Interviewer: The target is a DinB family protein from bacteria, and what we have may be one domain of it. The binder is a minibinder of 64 residues.
Target sequence: DKWSIHQILIHVTDSEILSTHRLRKVLAEEEPLLLSFNQEAWVDHLGYERLDREQHMLLFQMLRASMLPLLENLTSAQLDRVGQYPDGARFTFKELLEYRVQHVRDHLAQIARVKQAFREDKV
Starting binder: RRRRAGDDELKRLVDFFRRLQKAVSELWDILDLDFDGDDDDTRFDAAIDDIFGISEEYLREPHQ

Here is the predicted structure of the unmutated complex.
């Protein structure tokens, strides 16, 4: 793993910004065009090491909390609504939401690996 | 109130999202504190295991 825990936390928050936008578009618009992003470019060019970790962790929680009322009122038909990326790939709301969860899980595993490496160096 | 198979899938997904959000919030609280000693590491490991357990339960099909 090449990213610090700080960088991972900032990235997870930035990814949540994009995911919240995509999920809301799919609920609100008919087959909307979804935004992609180059995560390495964001890490490299947004100065992640200078960004406030606590602020971004709070933003992540607020973005997640903002989705709960929408999910509580979701219908089964809305799970099948689709959005499309510029390359033509199409995903349902359900797939986008599941991917969002898996993405956070993968980065938490990454954090755990970084923390374990520090523990091993603390002999 | 009448439910269909799709409604059960929806409920399962929403419950998963809610449970995961709560578990992540607990992990965030741990990461916000300075870690000293074994108690902080133990809490971190437990929180990670909880998140992975919730995720594994969801990703595994209930009828499999």
């Amino acid at each position: 793993d090449k990213w610090s825990i700080h960088q991972i936390l900032i990235h997870v928050t930035d990814s949540e910004i994009l995911s919240t936008h995509r999920l809301r578009k799919v609920l609100a618009e008919e087959e909307p065009l979804l935004l992609s992003f180059n995560q390495e470019a964001w890490v490299d060019h947004l100065g992640y090491e200078r960004l406030d970790r606590e602020q971004h962790m709070l933003l992540f929680q607020m973005l997640r909390a903002s989705m709960l009322p929408l999910l509580e009122n979701l219908t089964s038909a809305q799970l099948d609504r689709v959005g499309q990326y510029p390359d033509g790939a199409r995903f349902t709301f359900k797939e986008l939401l599941e991917y969002r969860v898996q993405h956070v899980r993968d980065h938490l595993a990454q954090i755990a690996r970084v923390k374990q490496a520090f523990r091993e160096d603390k002999v | 109130r009448r439910r269909r198979a799709g409604d059960d899938e929806l409920k399962r997904l929403v419950d998963f999202f809610r449970r995961l959000q709560k578990a992540v919030s607990e992990l965030w609280d741990i990461l916000d504190l300075d870690f000293d000693g074994d108690d902080d590491d133990t809490r971190f490991d437990a929180a990670i295991d909880d998140i992975f357990g919730i995720s594994e339960e969801y990703l595994r099909e209930p009828h499999q």
What does the site look like?

Designer: It is a largely helical surface. The target offers a greasy strip that includes Leu9, Met57, Phe60, Leu68, Leu71, Leu97, Val101 and Leu108, bordered by charge: acidic Glu54, Glu72 and Glu98, basic Arg64, Lys94, Arg105, Lys115 and Arg119. In the starting model, the binder's first helix lays Leu10, Phe17, Val24 and Trp28 along the strip, while its second helix and the loop before it face the basic residues around Arg105 and Arg119. All of this, structures and outcomes alike, is computed by a prediction model, and no experiment has tested it.

Interviewer: Start with L27Y. Leu27 is on the binder's first helix. What happens?

Designer: The variant is predicted to weaken binding, so the starting design stays the current lead. Leu27 rests against the target's Leu108, a purely greasy contact. With Tyr27, the model no longer places the side chain with confidence. A likely reason is that a bulkier, partly polar side chain suits this spot poorly.

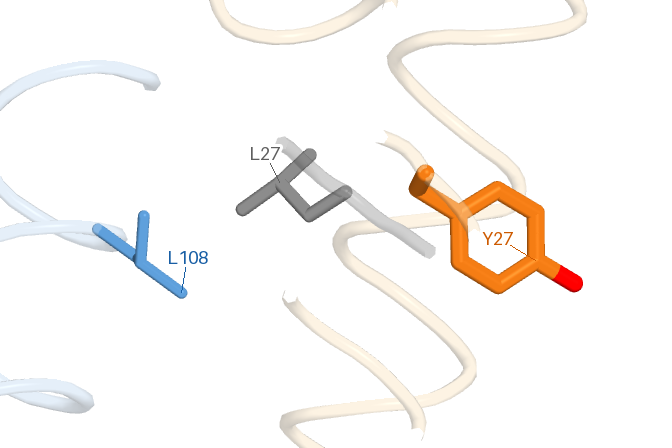
Close-up of L27Y near the target's Leu108, with the old side chain in gray, the new one in orange and the target in blue. Throughout, dashed lines are the polar contacts of just the one model drawn; the text counts only contacts that most of the models share.

Interviewer: Next is F52W, on the second helix, trading one aromatic for a larger one.

Designer: Predicted binding is about the same, and the swap is not kept. Phe52 sits against the target's Arg105 and Ala109. Trp52 holds both and also reaches Leu108, while the binder's Trp28 picks up Val12. The added contacts bring no predicted gain, perhaps because one large aromatic is simply standing in for another.

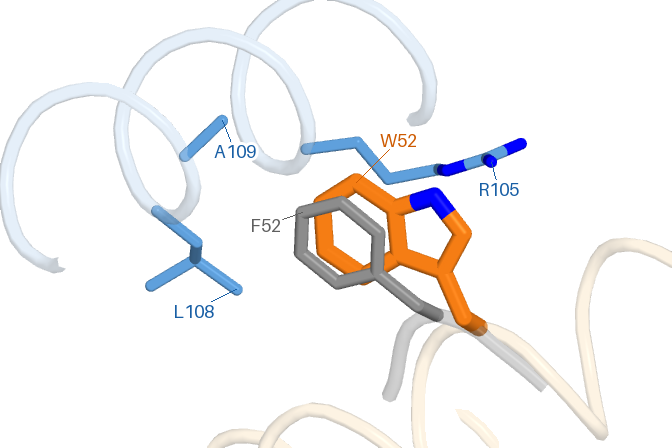
Close-up of F52W beside the target's Arg105, Leu108 and Ala109.

Interviewer: What about I48V, also on the second helix? It makes a greasy side chain slightly smaller.

Designer: This variant is predicted to improve binding and becomes the current lead, with Val48 carried forward. The contacts don't explain why. Ile48 touches the target's Leu108, and Val48 makes no lasting contact at all. Elsewhere, Ser55 gains a hydrogen bond to Arg105, but Asp45 loses its salt bridge with Arg119, and Phe17 lets go of Arg64 and Leu68.

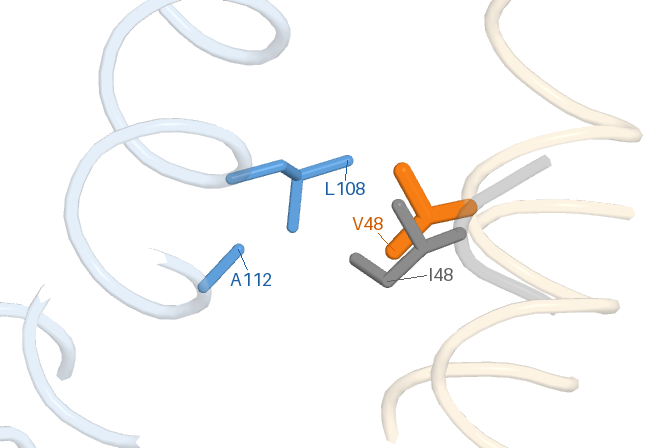
Close-up of I48V near the target's Leu108 and Ala112.

Interviewer: On that lead, try F16Y. Phe16 is on the first helix.

Designer: Binding is predicted to weaken, and Phe16 stays. It lies against the target's Val101, whereas the model gives no trustworthy placement for Tyr16. The swap adds only a hydroxyl group to the ring, and without a clear pose the contacts can't say why that matters here.

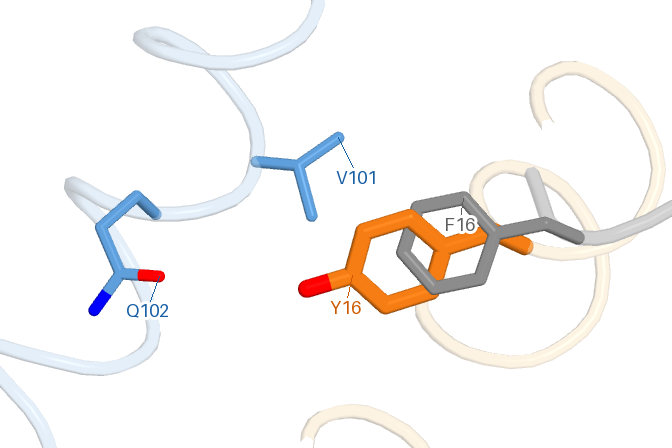
Close-up of F16Y near the target's Val101 and Gln102.

Interviewer: Then D29T, which removes a negative charge from the first helix.

Designer: It is predicted to impair binding, so Asp29 remains. The cause is unclear. Asp29 makes only a glancing contact with the target's Gln61, and Thr29 makes no steady one. Meanwhile the binder's Leu31 gains contact with Leu9, and Asp32 with Met57, yet these don't rescue the variant.

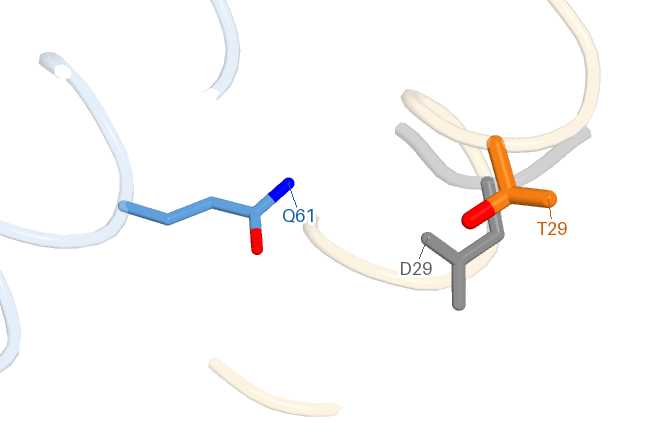
Close-up of D29T near the target's Gln61.

Interviewer: F35Q moves us to the loop between the helices, with a polar side chain in place of an aromatic one.

Designer: The model expects weaker binding, and the current lead is unchanged. Phe35 nestles against the target's Ile5, His6 and Arg53. Gln35 loses all three and merely brushes Glu54. Presumably a polar side chain can't replace the broad greasy surface of the ring.

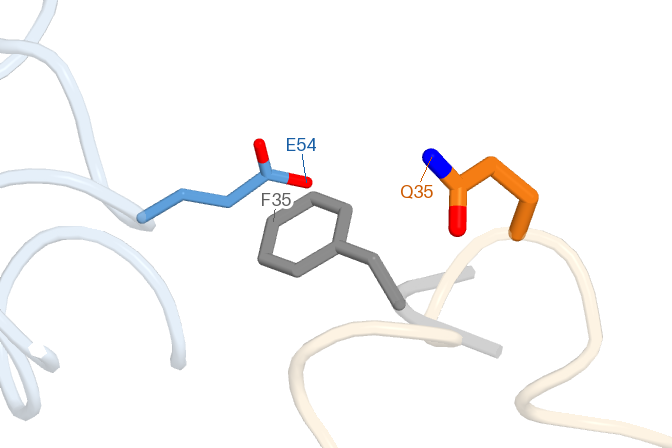
Close-up of F35Q near the target's Glu54, with the old binder laid onto the new pose.

Interviewer: In the same loop, G37R swaps the smallest residue for a long, positively charged one.

Designer: That too is predicted to weaken binding, and Gly37 is kept. The glycine has only a faint contact with the target's Lys115, and Arg37 settles on nothing. Nearby Lys115, Arg119 and Lys122 are all basic, so repulsion between like charges is a plausible reason. A new contact between the binder's Leu31 and Leu9 doesn't make up for it.

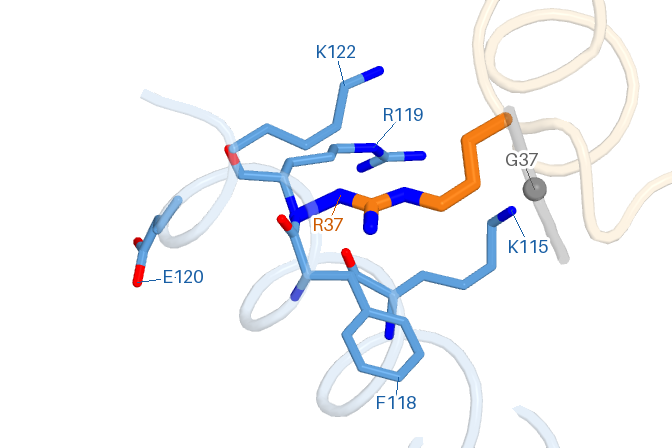
Close-up of G37R near the target's Lys115, Phe118, Arg119, Glu120 and Lys122.

Interviewer: Back on the first helix, V24T replaces a greasy side chain with a more polar one.

Designer: No real change is predicted, so the lead keeps Val24. Val24 and Thr24 both lie against the target's Phe60. The two side chains are nearly the same size, which may be why the swap is tolerated. The variant also brings Leu31 against Leu9 and Ser55 against Arg105, with no predicted benefit.

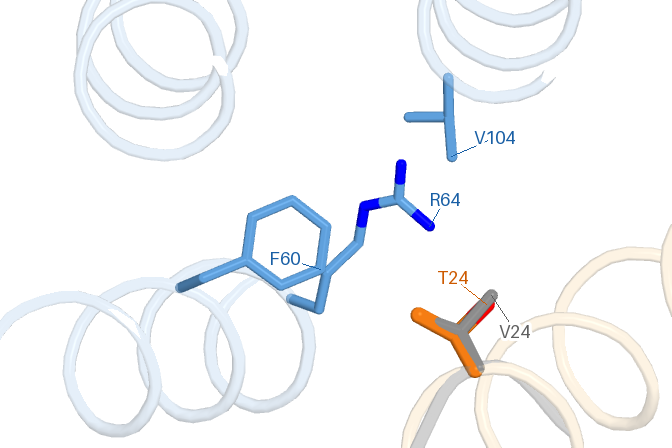
Close-up of V24T near the target's Phe60, Arg64 and Val104.

Interviewer: Y58R is near the end of the second helix. Tyr58 faces the target's Glu98, so would a positive charge suit it?

Designer: On charge alone it might, but the swap is predicted to weaken binding severely, and Tyr58 stays. The tyrosine both hydrogen-bonds to Glu98 and rests against it. Arg58 has no reliable pose. Perhaps the aromatic ring matters here in a way that charge can't replace.

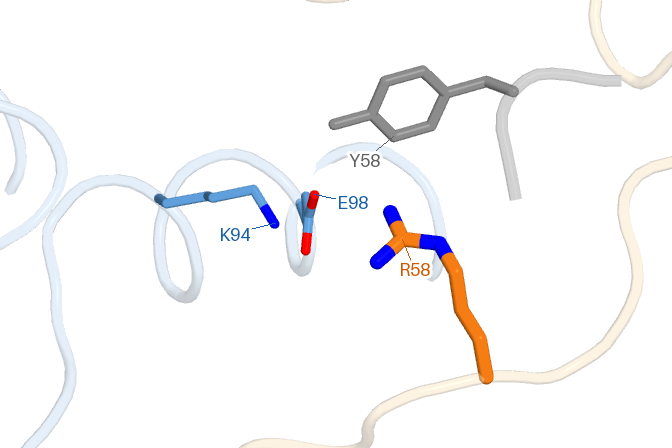
Close-up of Y58R near the target's Lys94 and Glu98, with the variant laid onto the earlier design's pose.

Interviewer: L20N puts a polar side chain on the first helix, where Leu20 touches the target's Val101.

Designer: Here the model predicts stronger binding, and Asn20 joins Val48 in the current lead. Asn20 keeps the contact with Val101 and adds a hydrogen bond to Arg64, a polar partner that leucine can't use, which probably helps. Phe17 also regains Arg64 and Leu68. There are losses too: Ser55 drops its hydrogen bond to Arg105, and Glu56 its salt bridge with the same arginine.

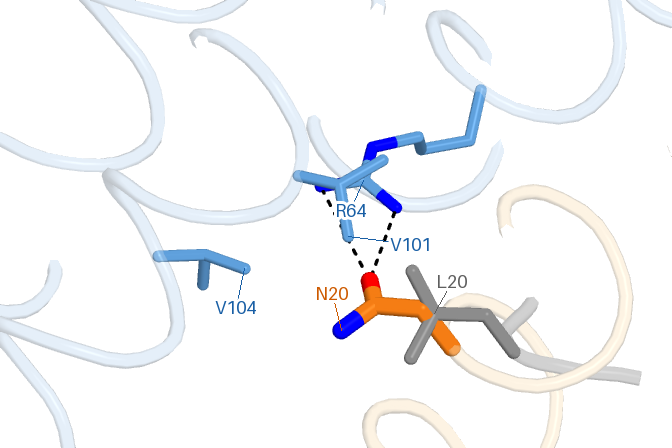
Close-up of L20N near the target's Arg64, Val101 and Val104.

Interviewer: We return to position 52 with F52D, an acid in place of the aromatic.

Designer: The variant is predicted to improve binding and becomes the current lead, now with Val48, Asn20 and Asp52. Phe52 leans on the target's Arg105 and Ala109. Asp52 gives up Ala109 but forms a salt bridge with Arg105. Opposite charges meeting is the likely benefit, and it comes despite small losses elsewhere, such as Val24's contact with Val104.

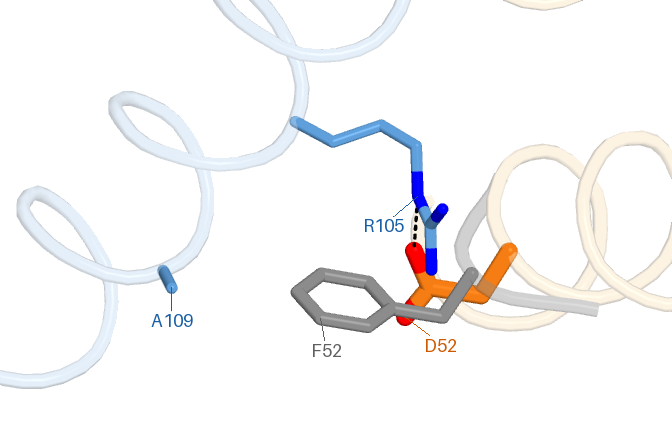
Close-up of F52D near the target's Arg105 and Ala109.

Interviewer: Close by on the same helix, S55H swaps a small side chain for a ring.

Designer: Predicted binding gets weaker, and Ser55 is retained. Ser55 sits against the target's Arg105. His55 does as well, and it adds Gln102, but the binder's Ile51 loses its own contact with Arg105. The larger ring may be crowding its neighbor.

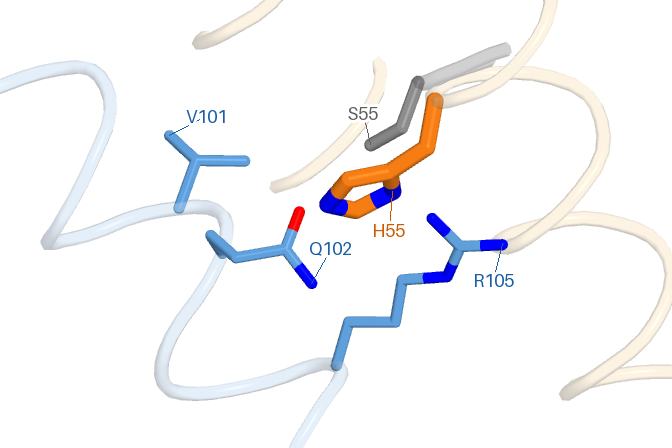
Close-up of S55H near the target's Val101, Gln102 and Arg105.

Interviewer: Ile51 itself is next, with I51V. Position 48 took the same swap.

Designer: At position 51 it is predicted to weaken binding greatly, so the isoleucine stays. Ile51 touches both Arg105 and Leu108 on the target, and the model can't confidently place Val51. The shorter side chain may fill this spot less well.

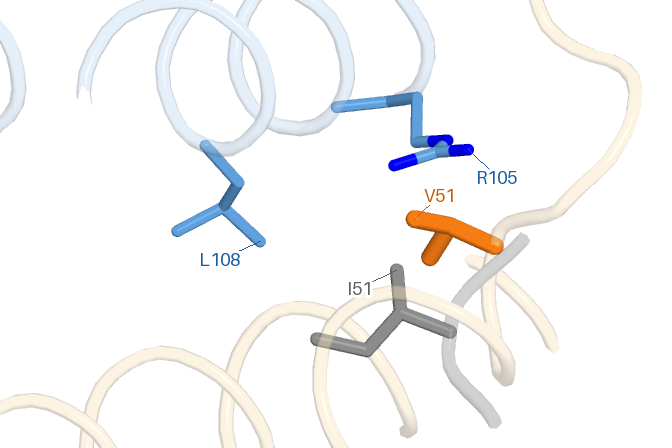
Close-up of I51V near the target's Arg105 and Leu108.

Interviewer: Now two swaps arrive together, both on the first helix: G6K near its start and D32F near its end.

Designer: As a pair they are predicted to strengthen binding, and both are carried into the current lead. Gly6 gives a backbone hydrogen bond to the target's Ser76. Lys6 keeps it, lies against Ser76 and Leu79, and forms a salt bridge with Asp80. Asp32 sits uncomfortably near Glu54, another acid, whereas Phe32 rests on Glu54, Met57 and Leu58. Both changes look sensible on charge and greasy contact, but nothing here separates their effects.

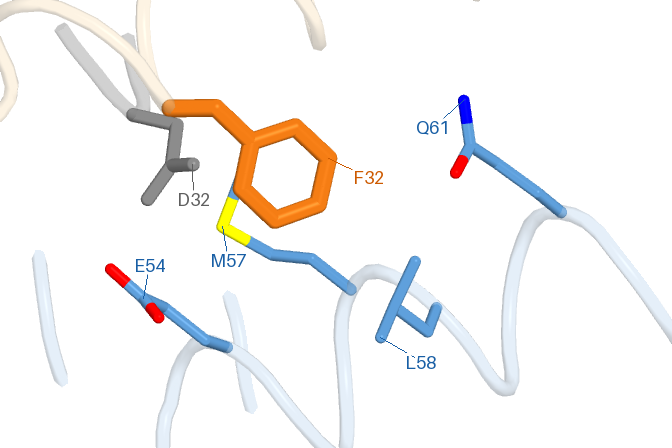
Close-up of D32F, one of the paired swaps, near the target's Glu54, Met57, Leu58 and Gln61.

Interviewer: With the lead changed, F16Y comes up again.

Designer: This time it is predicted to make no real difference, and Phe16 stays. Tyr16 now has a clear pose against the target's Val101, just as Phe16 does. Ser55 gains a hydrogen bond to Arg105, while Phe17 loses Val101 and Ile51 loses Leu108. The effect of this swap seems to depend on the rest of the design, and the contacts don't show how.

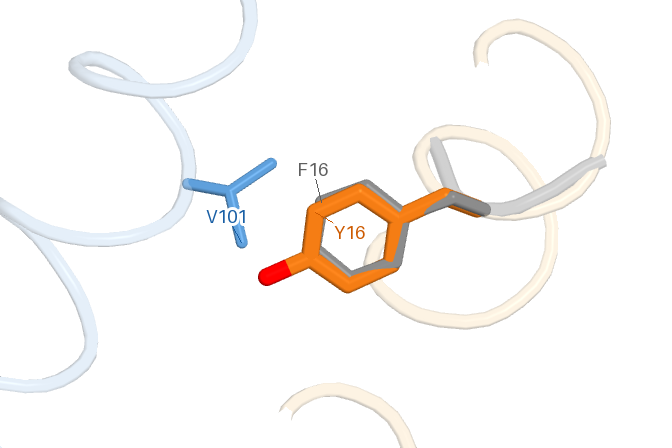
Close-up of F16Y near the target's Val101, in the later design.

Interviewer: And V24A, which trims the side chain that faces Phe60?

Designer: It is predicted to impair binding badly, so Val24 remains. Val24 rests on the target's Phe60, and the model finds no dependable position for Ala24. Threonine, close to valine in size, is tolerated here, so the likely problem is lost bulk.

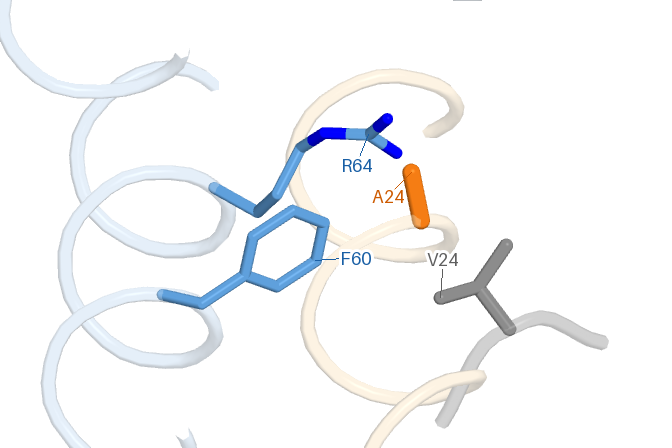
Close-up of V24A near the target's Phe60 and Arg64, with the variant laid onto the earlier design's pose.

Interviewer: So which design ends up best?

Designer: The one carrying G6K, L20N, D32F, I48V and F52D. It is predicted to bind far better than the starting design, with a confidently modelled interface.
Final binder: RRRRAKDDELKRLVDFFRRNQKAVSELWDILFLDFDGDDDDTRFDAAVDDIDGISEEYLREPHQ

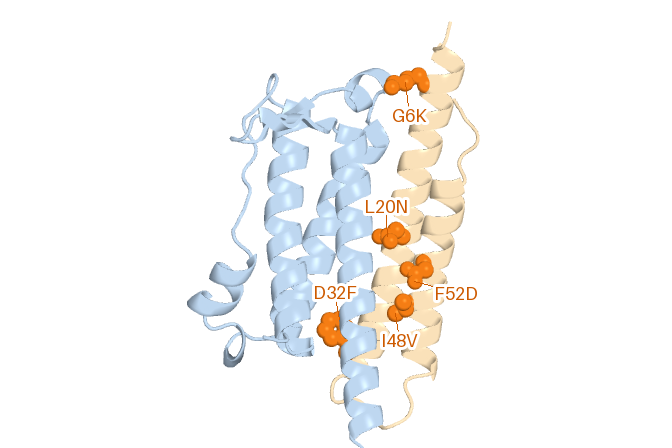
The whole final complex, with the target in pale blue, the binder in pale orange and the side chains that differ from the start as orange spheres.

Interviewer: What does this target want from a binder?

Designer: The predictions favor a greasy first helix with polar contacts placed around it. Leu27 is preferred over tyrosine against Leu108. Position 24 needs the bulk of valine or threonine against Phe60, and alanine is too small. Leu10, Phe17 and Trp28 also make broad contacts, though no swap tests them. In the loop, position 35 favors phenylalanine over glutamine.

Interviewer: And the charged and polar positions?

Designer: Match the target's charges. Asp52 facing Arg105 is favored over either aromatic, and Asn20 facing Arg64 over leucine. Lys6 near Asp80 and Phe32 beside Met57 are favored as a pair, so their separate worth is unknown. Tyr58 should stay opposite Glu98, since arginine fares very badly there.

Interviewer: What should a designer avoid?

Designer: The predictions disfavor arginine at position 37, close to the basic patch, and histidine at 55, where serine does better. They also warn against treating similar positions alike: valine is favored at 48 but strongly disfavored at 51. Some preferences remain unexplained, including valine at 48 and aspartate at 29. At position 16, phenylalanine is the safer choice, as tyrosine looks worse in one design and neutral in another.